Side-chain changes in a nanobody modelled against a c-type cytochrome

Target, a c-type cytochrome from Azoarcus taiwanensis: MIAVGLSLPAAQAAEWLPTVFTFGASSAVAADIAKGEELAPRCVACHGAGGNSTIPKYPRLCGQHEEYLLKSMLAFRDGQRDDPEMAPQVMIYEDEDLAGLAAYFAAQKCE

Starting nanobody: QVQLQESGGGLVQAGGSLRLSCAASGNRRDLRVLGWYRQAPGKEREFVAAITNNGNTNYADSVKGRFTISRDNAKNTVYLQMNSLKPEDTAVYYCASGNRKYWGQGTQVTVSS

This is the structural model for those sequences.
Amino acid sequence: MIAVGLSLPAAQAAEWLPTVFTFGASSAVAADIAKGEELAPRCVACHGAGGNSTIPKYPRLCGQHEEYLLKSMLAFRDGQRDDPEMAPQVMIYEDEDLAGLAAYFAAQKCE
Amino acid sequence: QVQLQESGGGLVQAGGSLRLSCAASGNRRDLRVLGWYRQAPGKEREFVAAITNNGNTNYADSVKGRFTISRDNAKNTVYLQMNSLKPEDTAVYYCASGNRKYWGQGTQVTVSS
């Protein structure tokens, strides 16, 4: 649903109407690292445990900037980046799943 | 901008088959990835399958081996062939863009035992 700066006048009667929040294209979904850790095993076959890939064609994800990881996965999911191995992997995930994965791998130490 | 229209839903006995169609029109950039989602009563919407314009696919674990997604780029139409249907597949099925920005109205699938 819509959630933009003017979409939420204070006159929403104060009952339950939301305060200003930022979702959508420029809003940050609160990252849930524990959810990212739960989802991460699906990534291991290519990117290695903790994103410590040893396979040259699969980049290491450990310690990568969180914003970049999220932007890249979203781009694969919407088809802006097309890769026959990576695009299918992200199709199943909602924004909050991808945010959690990005936070998880960004927090990993490269070995 | 983007319009998505589902068809093909209905009532079917367990073990049966249905084929859903999603006719898509609009900005080709937003149609690069199309997918099927479903929502059963009292449950959250869940991913079923998706396909890119190059034919790359993925499926939810619960439907792998039973459902097949396909796409006719000339007609801008995506299909979901659902075989070996189970009562657990009962839901409203939605067609949507990969970024989840555009959604169809939904088509009801009911699988009776």
């Amino acid at each position: 649903m819509i959630a933009v700066g003017l979409s939420l006048p204070a006159a929403q009667a104060a009952e339950w109407l939301p305060t200003v929040f930022t979702f959508g294209a420029s809003s940050a979904v609160a990252a849930d690292i524990a959810k990212g850790e739960e989802l991460a095993p699906r990534c291991v076959a290519c990117h290695g445990a903790g994103g410590n890939s040893t396979i040259p064609k699969y980049p290491r994800l450990c310690g990568q900037h969180e914003e970049y990881l999220l932007k890249s996965m979203l781009a694969f999911r919407d088809g802006q980046r097309d890769d026959p191995e990576m695009a299918p992997q992200v199709m199943i995930y909602e924004d909050e799943d991808l945010a959690g994965l990005a936070a998880y791998f960004a927090a990993q130490k490269c070995e | 901008q983007v319009q998505l229209q589902e068809s093909g839903g209905g009532l079917v006995q367990a073990g049966g088959s249905l084929r859903l169609s999603c006719a898509a029109s609009g900005n080709r950039r937003d149609l690069r990835v199309l997918g099927w989602y479903r929502q059963a009563p009292g449950k959250e919407r869940e991913f079923v399958a998706a396909i890119t314009n190059n034919g790359n696919t993925n499926y939810a674990d619960s439907v792998k081996g039973r459902f097949t997604i396909s796409r006719d780029n000339a007609k801008n139409t995506v299909y979901l062939q659902m075989n070996s249907l189970k009562p657990e597949d009962t839901a409203v099925y939605y067609c949507a863009s990969g970024n989840r920005k555009y959604w169809g109205q939904g088509t009801q699938v009911t699988v009776s035992s």

The site ran from Arg77 to Glu94 of the target. Arg77, Asp78, Ala87, Pro88 and Met91 lay in helices, and Gly79, Gln80, Asp82, Asp83, Pro84, Ile92, Tyr93 and Glu94 in loops. It thus combined charged side chains with a nonpolar patch around the prolines and Met91. Every structure described here, and every gain, loss or tie, was computed rather than measured.

Residues are numbered sequentially along each chain, without an antibody numbering scheme, and belong to the nanobody unless assigned to the target. Each variant was made from and compared with the current lead, initially the starting nanobody.

1. T52I/G98D changed Thr52 in CDR2, which rested against target Met91, and Gly98 in CDR3, whose backbone hydrogen-bonded to target Arg77. Predicted affinity decreased sharply. No reliable pose emerged. Either added side-chain bulk may have crowded the interface, but the two effects could not be separated.

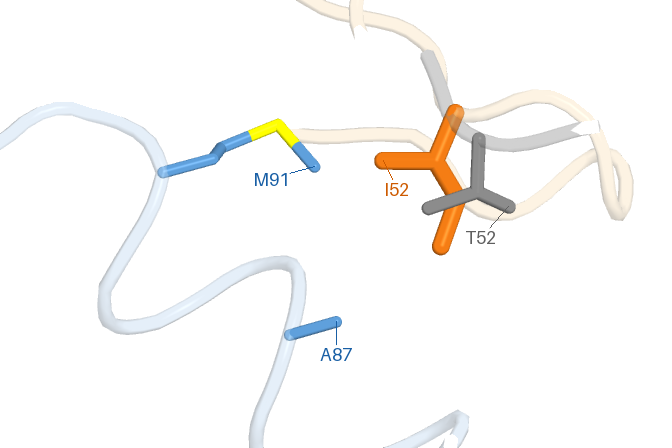
T52I near target Ala87 and Met91, with the old side chain gray, the new one orange and target residues blue, as in all close-ups. Dashes in these pictures mark polar contacts in a single prediction; some don't hold up in repeat predictions, and the text doesn't count them.

2. N54K replaced the CDR2 asparagine that hydrogen-bonded to target Asp82. By the model, this variant was far less likely to bind, and it could not be placed with confidence. Although lysine complements aspartate in charge, its long, flexible chain was probably a poor substitute for a short, well-positioned amide.

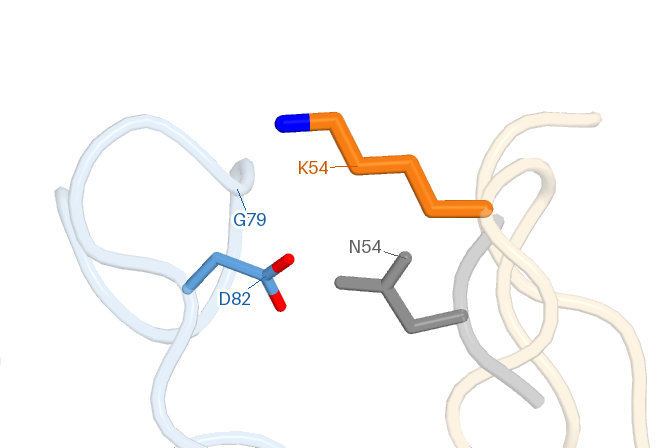
N54K with target Gly79 and Asp82.

3. N99Q lengthened a CDR3 residue that only grazed target Arg77 and Asp78. The variant was greatly inferior by the score and had no dependable pose. Such light contacts did not explain the loss, though the extra methylene may have been hard to accommodate in the loop.

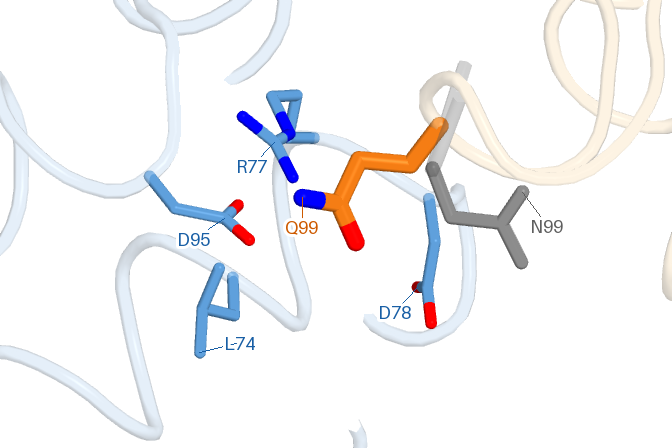
N99Q laid onto the earlier design's pose, with target Leu74, Arg77, Asp78 and Asp95.

4. R29Y/N54Y put tyrosines in place of Arg29 in CDR1, which brushed target Asp78, and Asn54, the partner of target Asp82. A large decrease in predicted affinity followed. The model found no convincing arrangement. Losing Asn54 was a plausible cause, given variant 2, but Tyr29 could also have contributed.

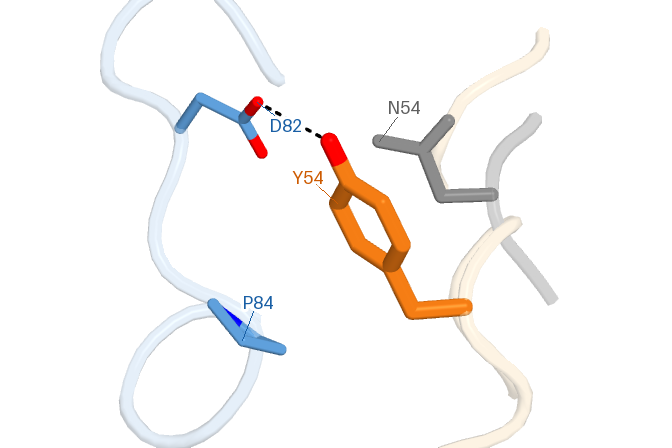
N54Y with target Asp82 and Pro84.

5. D30S changed a CDR1 aspartate that had no persistent contact with the target. Predicted affinity increased, and this variant became the current lead. Ser30 made no lasting contact either, so any benefit was presumably indirect, perhaps from removing a negative charge near an aspartate-rich site.

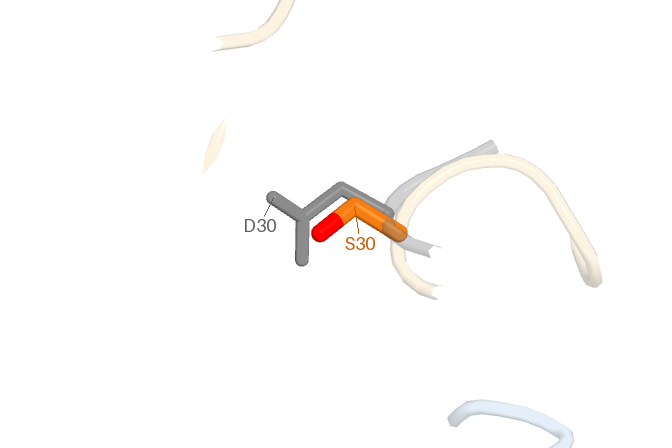
D30S, with no target residue close enough to be drawn.

6. V33Q/R100N altered Val33 in CDR1, which lay against target Asp78, and Arg100 in CDR3. That arginine formed a salt bridge with target Glu94, hydrogen-bonded to the backbone of target Met91 and Tyr93, and leaned on target Arg77 despite their like charges. The model rated binding much less likely and gave no trustworthy pose. Asparagine probably could not span this network, and the longer Gln33 may have added crowding.

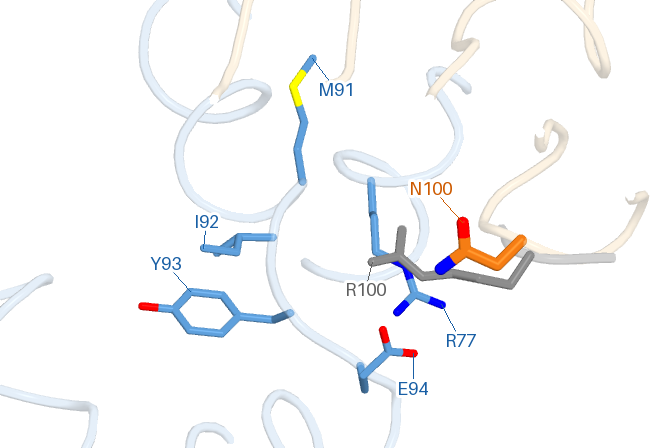
R100N laid onto the earlier design's pose, with target Arg77, Met91, Ile92, Tyr93 and Glu94.

7. V33A/N56I trimmed the valine beside target Asp78 and replaced Asn56 in CDR2, which touched target Pro84 and Pro88. The pair was superior by the score, and both changes were carried forward. Ala33 still met target Asp78, while Ile56 kept both proline contacts and added target Ala87 and Met91. A hydrocarbon side chain plausibly suited this nonpolar patch better than an amide, although neither change was tested alone.

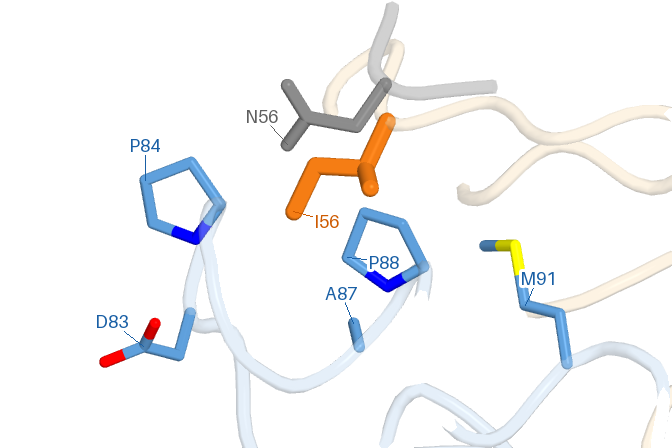
N56I with target Asp83, Pro84, Ala87, Pro88 and Met91.

8. T57H/N58A changed adjacent CDR2 residues. Thr57 skimmed target Pro88 and Met91, whereas Asn58 packed against both and hydrogen-bonded to the proline's backbone. Predicted affinity increased, making this the current lead. His57 stayed peripheral, and Ala58 kept the packing without the hydrogen bond. Ile56 traded target Ala87 and Met91 for target Asp82, and Ala50 drew back from target Met91. A methyl group at 58 may have been cheaper to bury than an amide.

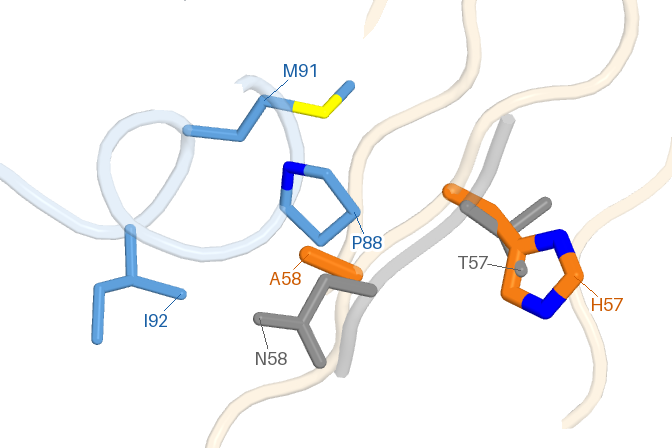
N58A and T57H with target Pro88, Met91 and Ile92.

9. H57F/R100Q replaced the histidine at the edge of target Pro88 and Met91, and the arginine bridging to target Glu94. The variant was far less likely to bind, by the model. Phe57 remained marginal, and Gln100 held no stable contact. Ile56 also left target Asp82, and Asn99 lost a backbone hydrogen bond that it made to target Asp78 in the current lead. The loss of the arginine's network probably accounted for part of the decline.

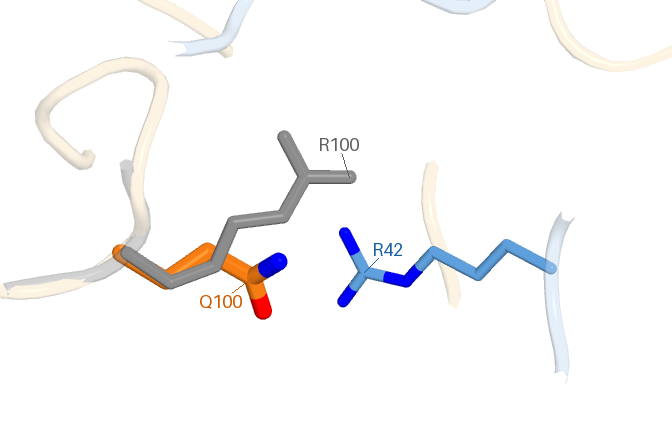
R100Q, with the old binder laid onto the new pose and target Arg42 drawn.

10. R100Q alone again removed the arginine that engaged target Arg77, Met91, Tyr93 and Glu94. Predicted affinity decreased, though less steeply than in variant 9, implying that Phe57 had added to that loss. Gln100 retained only the hydrogen bond to the backbone of target Tyr93. Backbone hydrogen bonds from Arg29 to target Gln80 and from Asn99 to target Asp78 disappeared. New packing of Thr52 on target Met91 and Asn54 on target Asp82 apparently did not compensate.

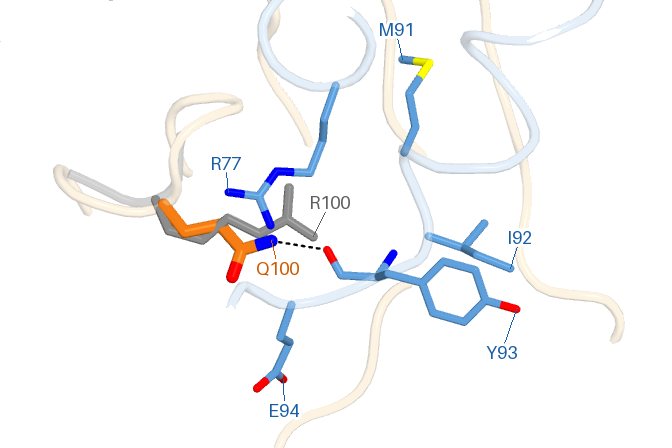
R100Q with target Arg77, Met91, Ile92, Tyr93 and Glu94.

11. H57T restored threonine where histidine lightly touched target Pro88 and Met91. The score was essentially unchanged, and the current lead was kept. Thr57 was equally peripheral, while Thr52 met target Met91 and Ile56 regained target Ala87. Since the histidine proved dispensable, the gain in variant 8 most likely came from N58A.

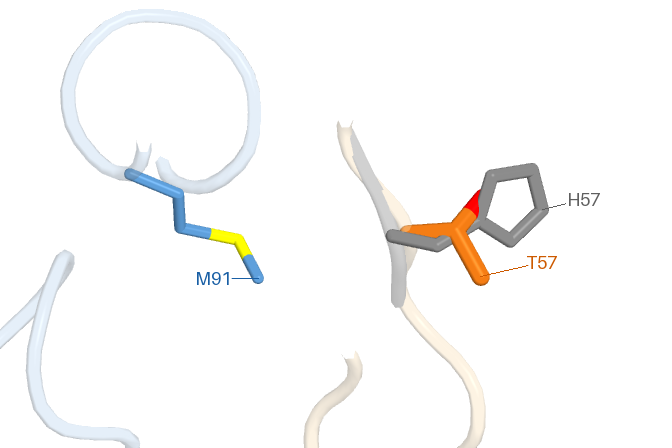
H57T with target Met91.

12. A33V/N99S changed two neighbors of target Asp78: Ala33 packed against it, and Asn99 both touched it and bonded to it through the backbone. Predicted affinity held about level, so neither change was adopted. Val33 kept its contact, the Ser99 backbone bonded to target Arg77 instead, and Ile56 lost target Asp82. Unless the effects cancelled, position 99 accepted a shorter side chain, and alanine at 33 held little advantage over valine.

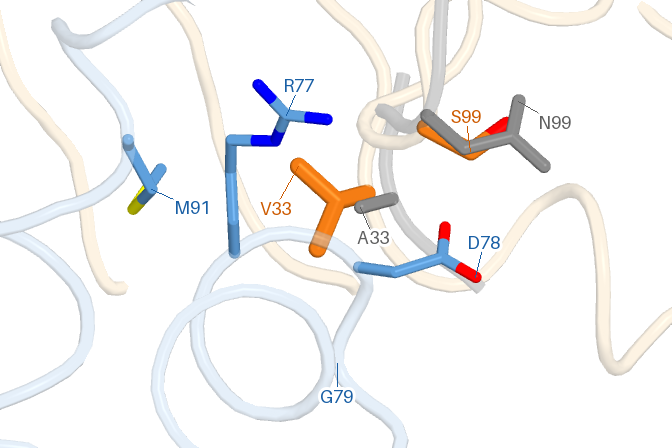
A33V and N99S with target Arg77, Asp78, Gly79 and Met91.

13. A50W/N54H enlarged Ala50 in CDR2, which scarcely reached target Met91, and replaced Asn54, the hydrogen-bond partner of target Asp82. By the score, the result was much inferior. Trp50 packed against target Arg77, Ala87 and Met91 and bonded to that arginine's backbone, while His54 touched and still bonded to target Asp82. However, the pose shifted, and Arg100, though now packed against target Glu94, lost its packing on target Arg77 and its bond to target Tyr93. The indole may have wedged the partners out of register, but His54 could not be excluded as a cause.

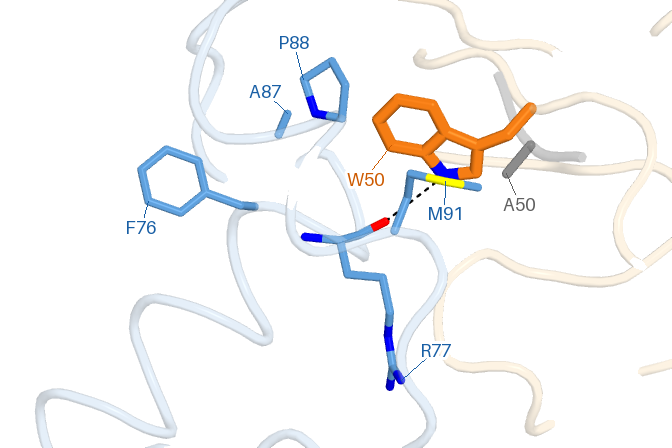
A50W with target Phe76, Arg77, Ala87, Pro88 and Met91.

14. R29K/I56L changed Arg29, which touched target Gln80 and bonded to it through the backbone, and Ile56, which covered target Asp82, Pro84 and Pro88. Binding was about equally likely, by the model, and the current lead stood. Lys29 preserved the backbone bond, Leu56 packed only on target Pro84, and Thr52 gained target Met91. Keeping the charge at 29 and the aliphatic character at 56 apparently sufficed.

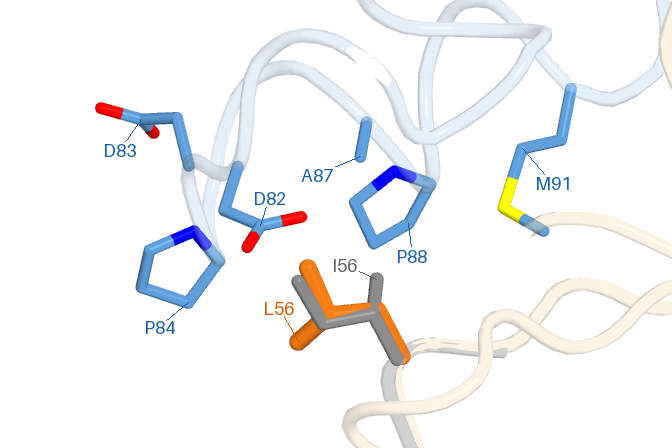
I56L with target Asp82, Asp83, Pro84, Ala87, Pro88 and Met91.

15. R32F/Y59T replaced Arg32 in CDR1, which lay on target Gly79 and hydrogen-bonded to target Gln80, and Tyr59 in CDR2, which grazed target Ile92. Predicted affinity decreased. Phe32 packed on target Gly79 and Gln80 without the hydrogen bond, and Thr59 made no regular contact. This polar stretch may have preferred a donor to a nonpolar ring, although the two changes were not separated.

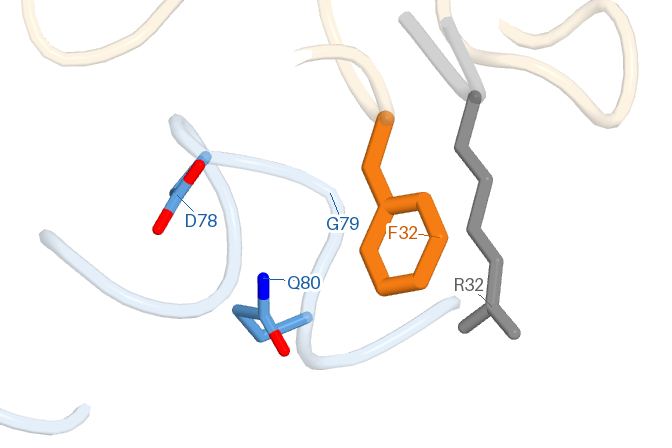
R32F with target Asp78, Gly79 and Gln80.

16. A33I enlarged the alanine resting against target Asp78. The model found this variant far less likely to bind. Ile33 touched target Asp78, Gly79 and Met91, but Arg29 lost its bond to target Gln80, Arg32 left target Gly79, and Asn54 lost its bond to target Asp82. A space that accepted valine was probably too tight for isoleucine, which pushed neighboring residues off their partners.

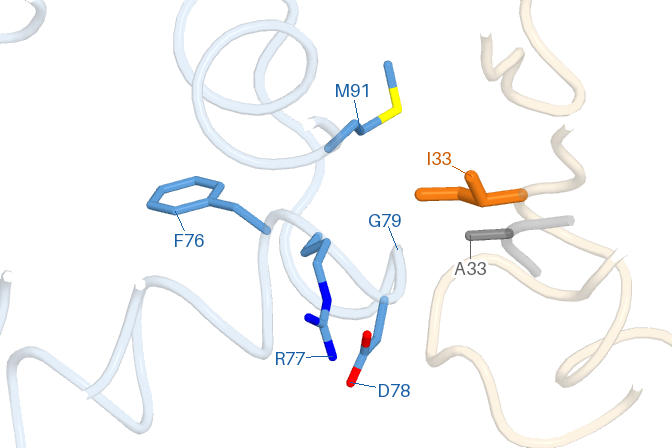
A33I with target Phe76, Arg77, Asp78, Gly79 and Met91.

17. A50M/R100H changed the alanine at the margin of target Met91 and the arginine linking target Arg77, Met91, Tyr93 and Glu94. There was no clear change in predicted affinity, and the current lead was retained. Met50 packed on target Met91, and His100 on target Arg77 and Glu94. Framework Arg45 formed a salt bridge with target Glu94, while Asn99 lost its bond to target Asp78. The new packing and substitute salt bridge may have offset the loss of Arg100.

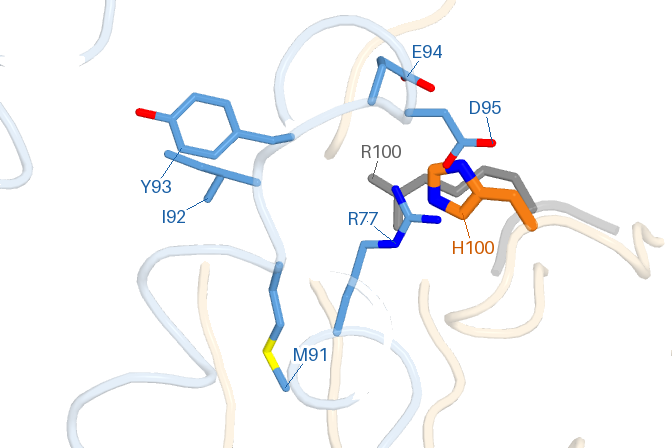
R100H with target Arg77, Met91, Ile92, Tyr93, Glu94 and Asp95.

The best design overall was variant 8, carrying D30S/V33A/N56I/T57H/N58A. It was far superior to the starting nanobody by the score, and its interface was predicted with confidence.

Final nanobody: QVQLQESGGGLVQAGGSLRLSCAASGNRRSLRALGWYRQAPGKEREFVAAITNNGIHAYADSVKGRFTISRDNAKNTVYLQMNSLKPEDTAVYYCASGNRKYWGQGTQVTVSS

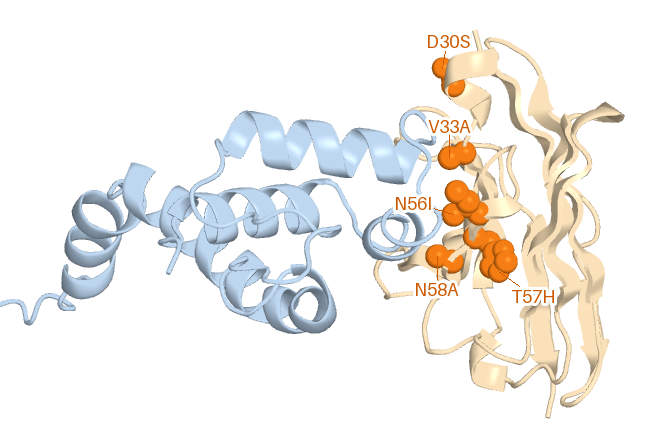
The whole final complex, with the target pale blue, the binder pale orange and the side chains that differ from the start as orange spheres.

The predictions favored polar contacts on both sides of a nonpolar patch. On one side, Arg100 engaged target Glu94 and the nearby backbone, and the backbones of Gly98 and Asn99 held target Arg77 and Asp78. On the other, Asn54 bonded to target Asp82, and Arg29 and Arg32 to target Gln80. Over the patch, the model favored an aliphatic residue at 56 against the target's prolines and alanine at 58 against target Pro88 and Met91, with framework Phe47 covering target Met91 and Ile92. It also preferred serine to aspartate at 30 and a side chain no larger than valine at 33, while accepting either threonine or histidine at 57.

The clearest changes to avoid were isoleucine at 33, lysine at 54 and glutamine at 99 or 100, each of which lowered predicted affinity on its own. Arg100 was replaced without loss only when histidine came together with Met50. Added bulk that made new contacts while displacing established hydrogen bonds fared poorly in the predictions.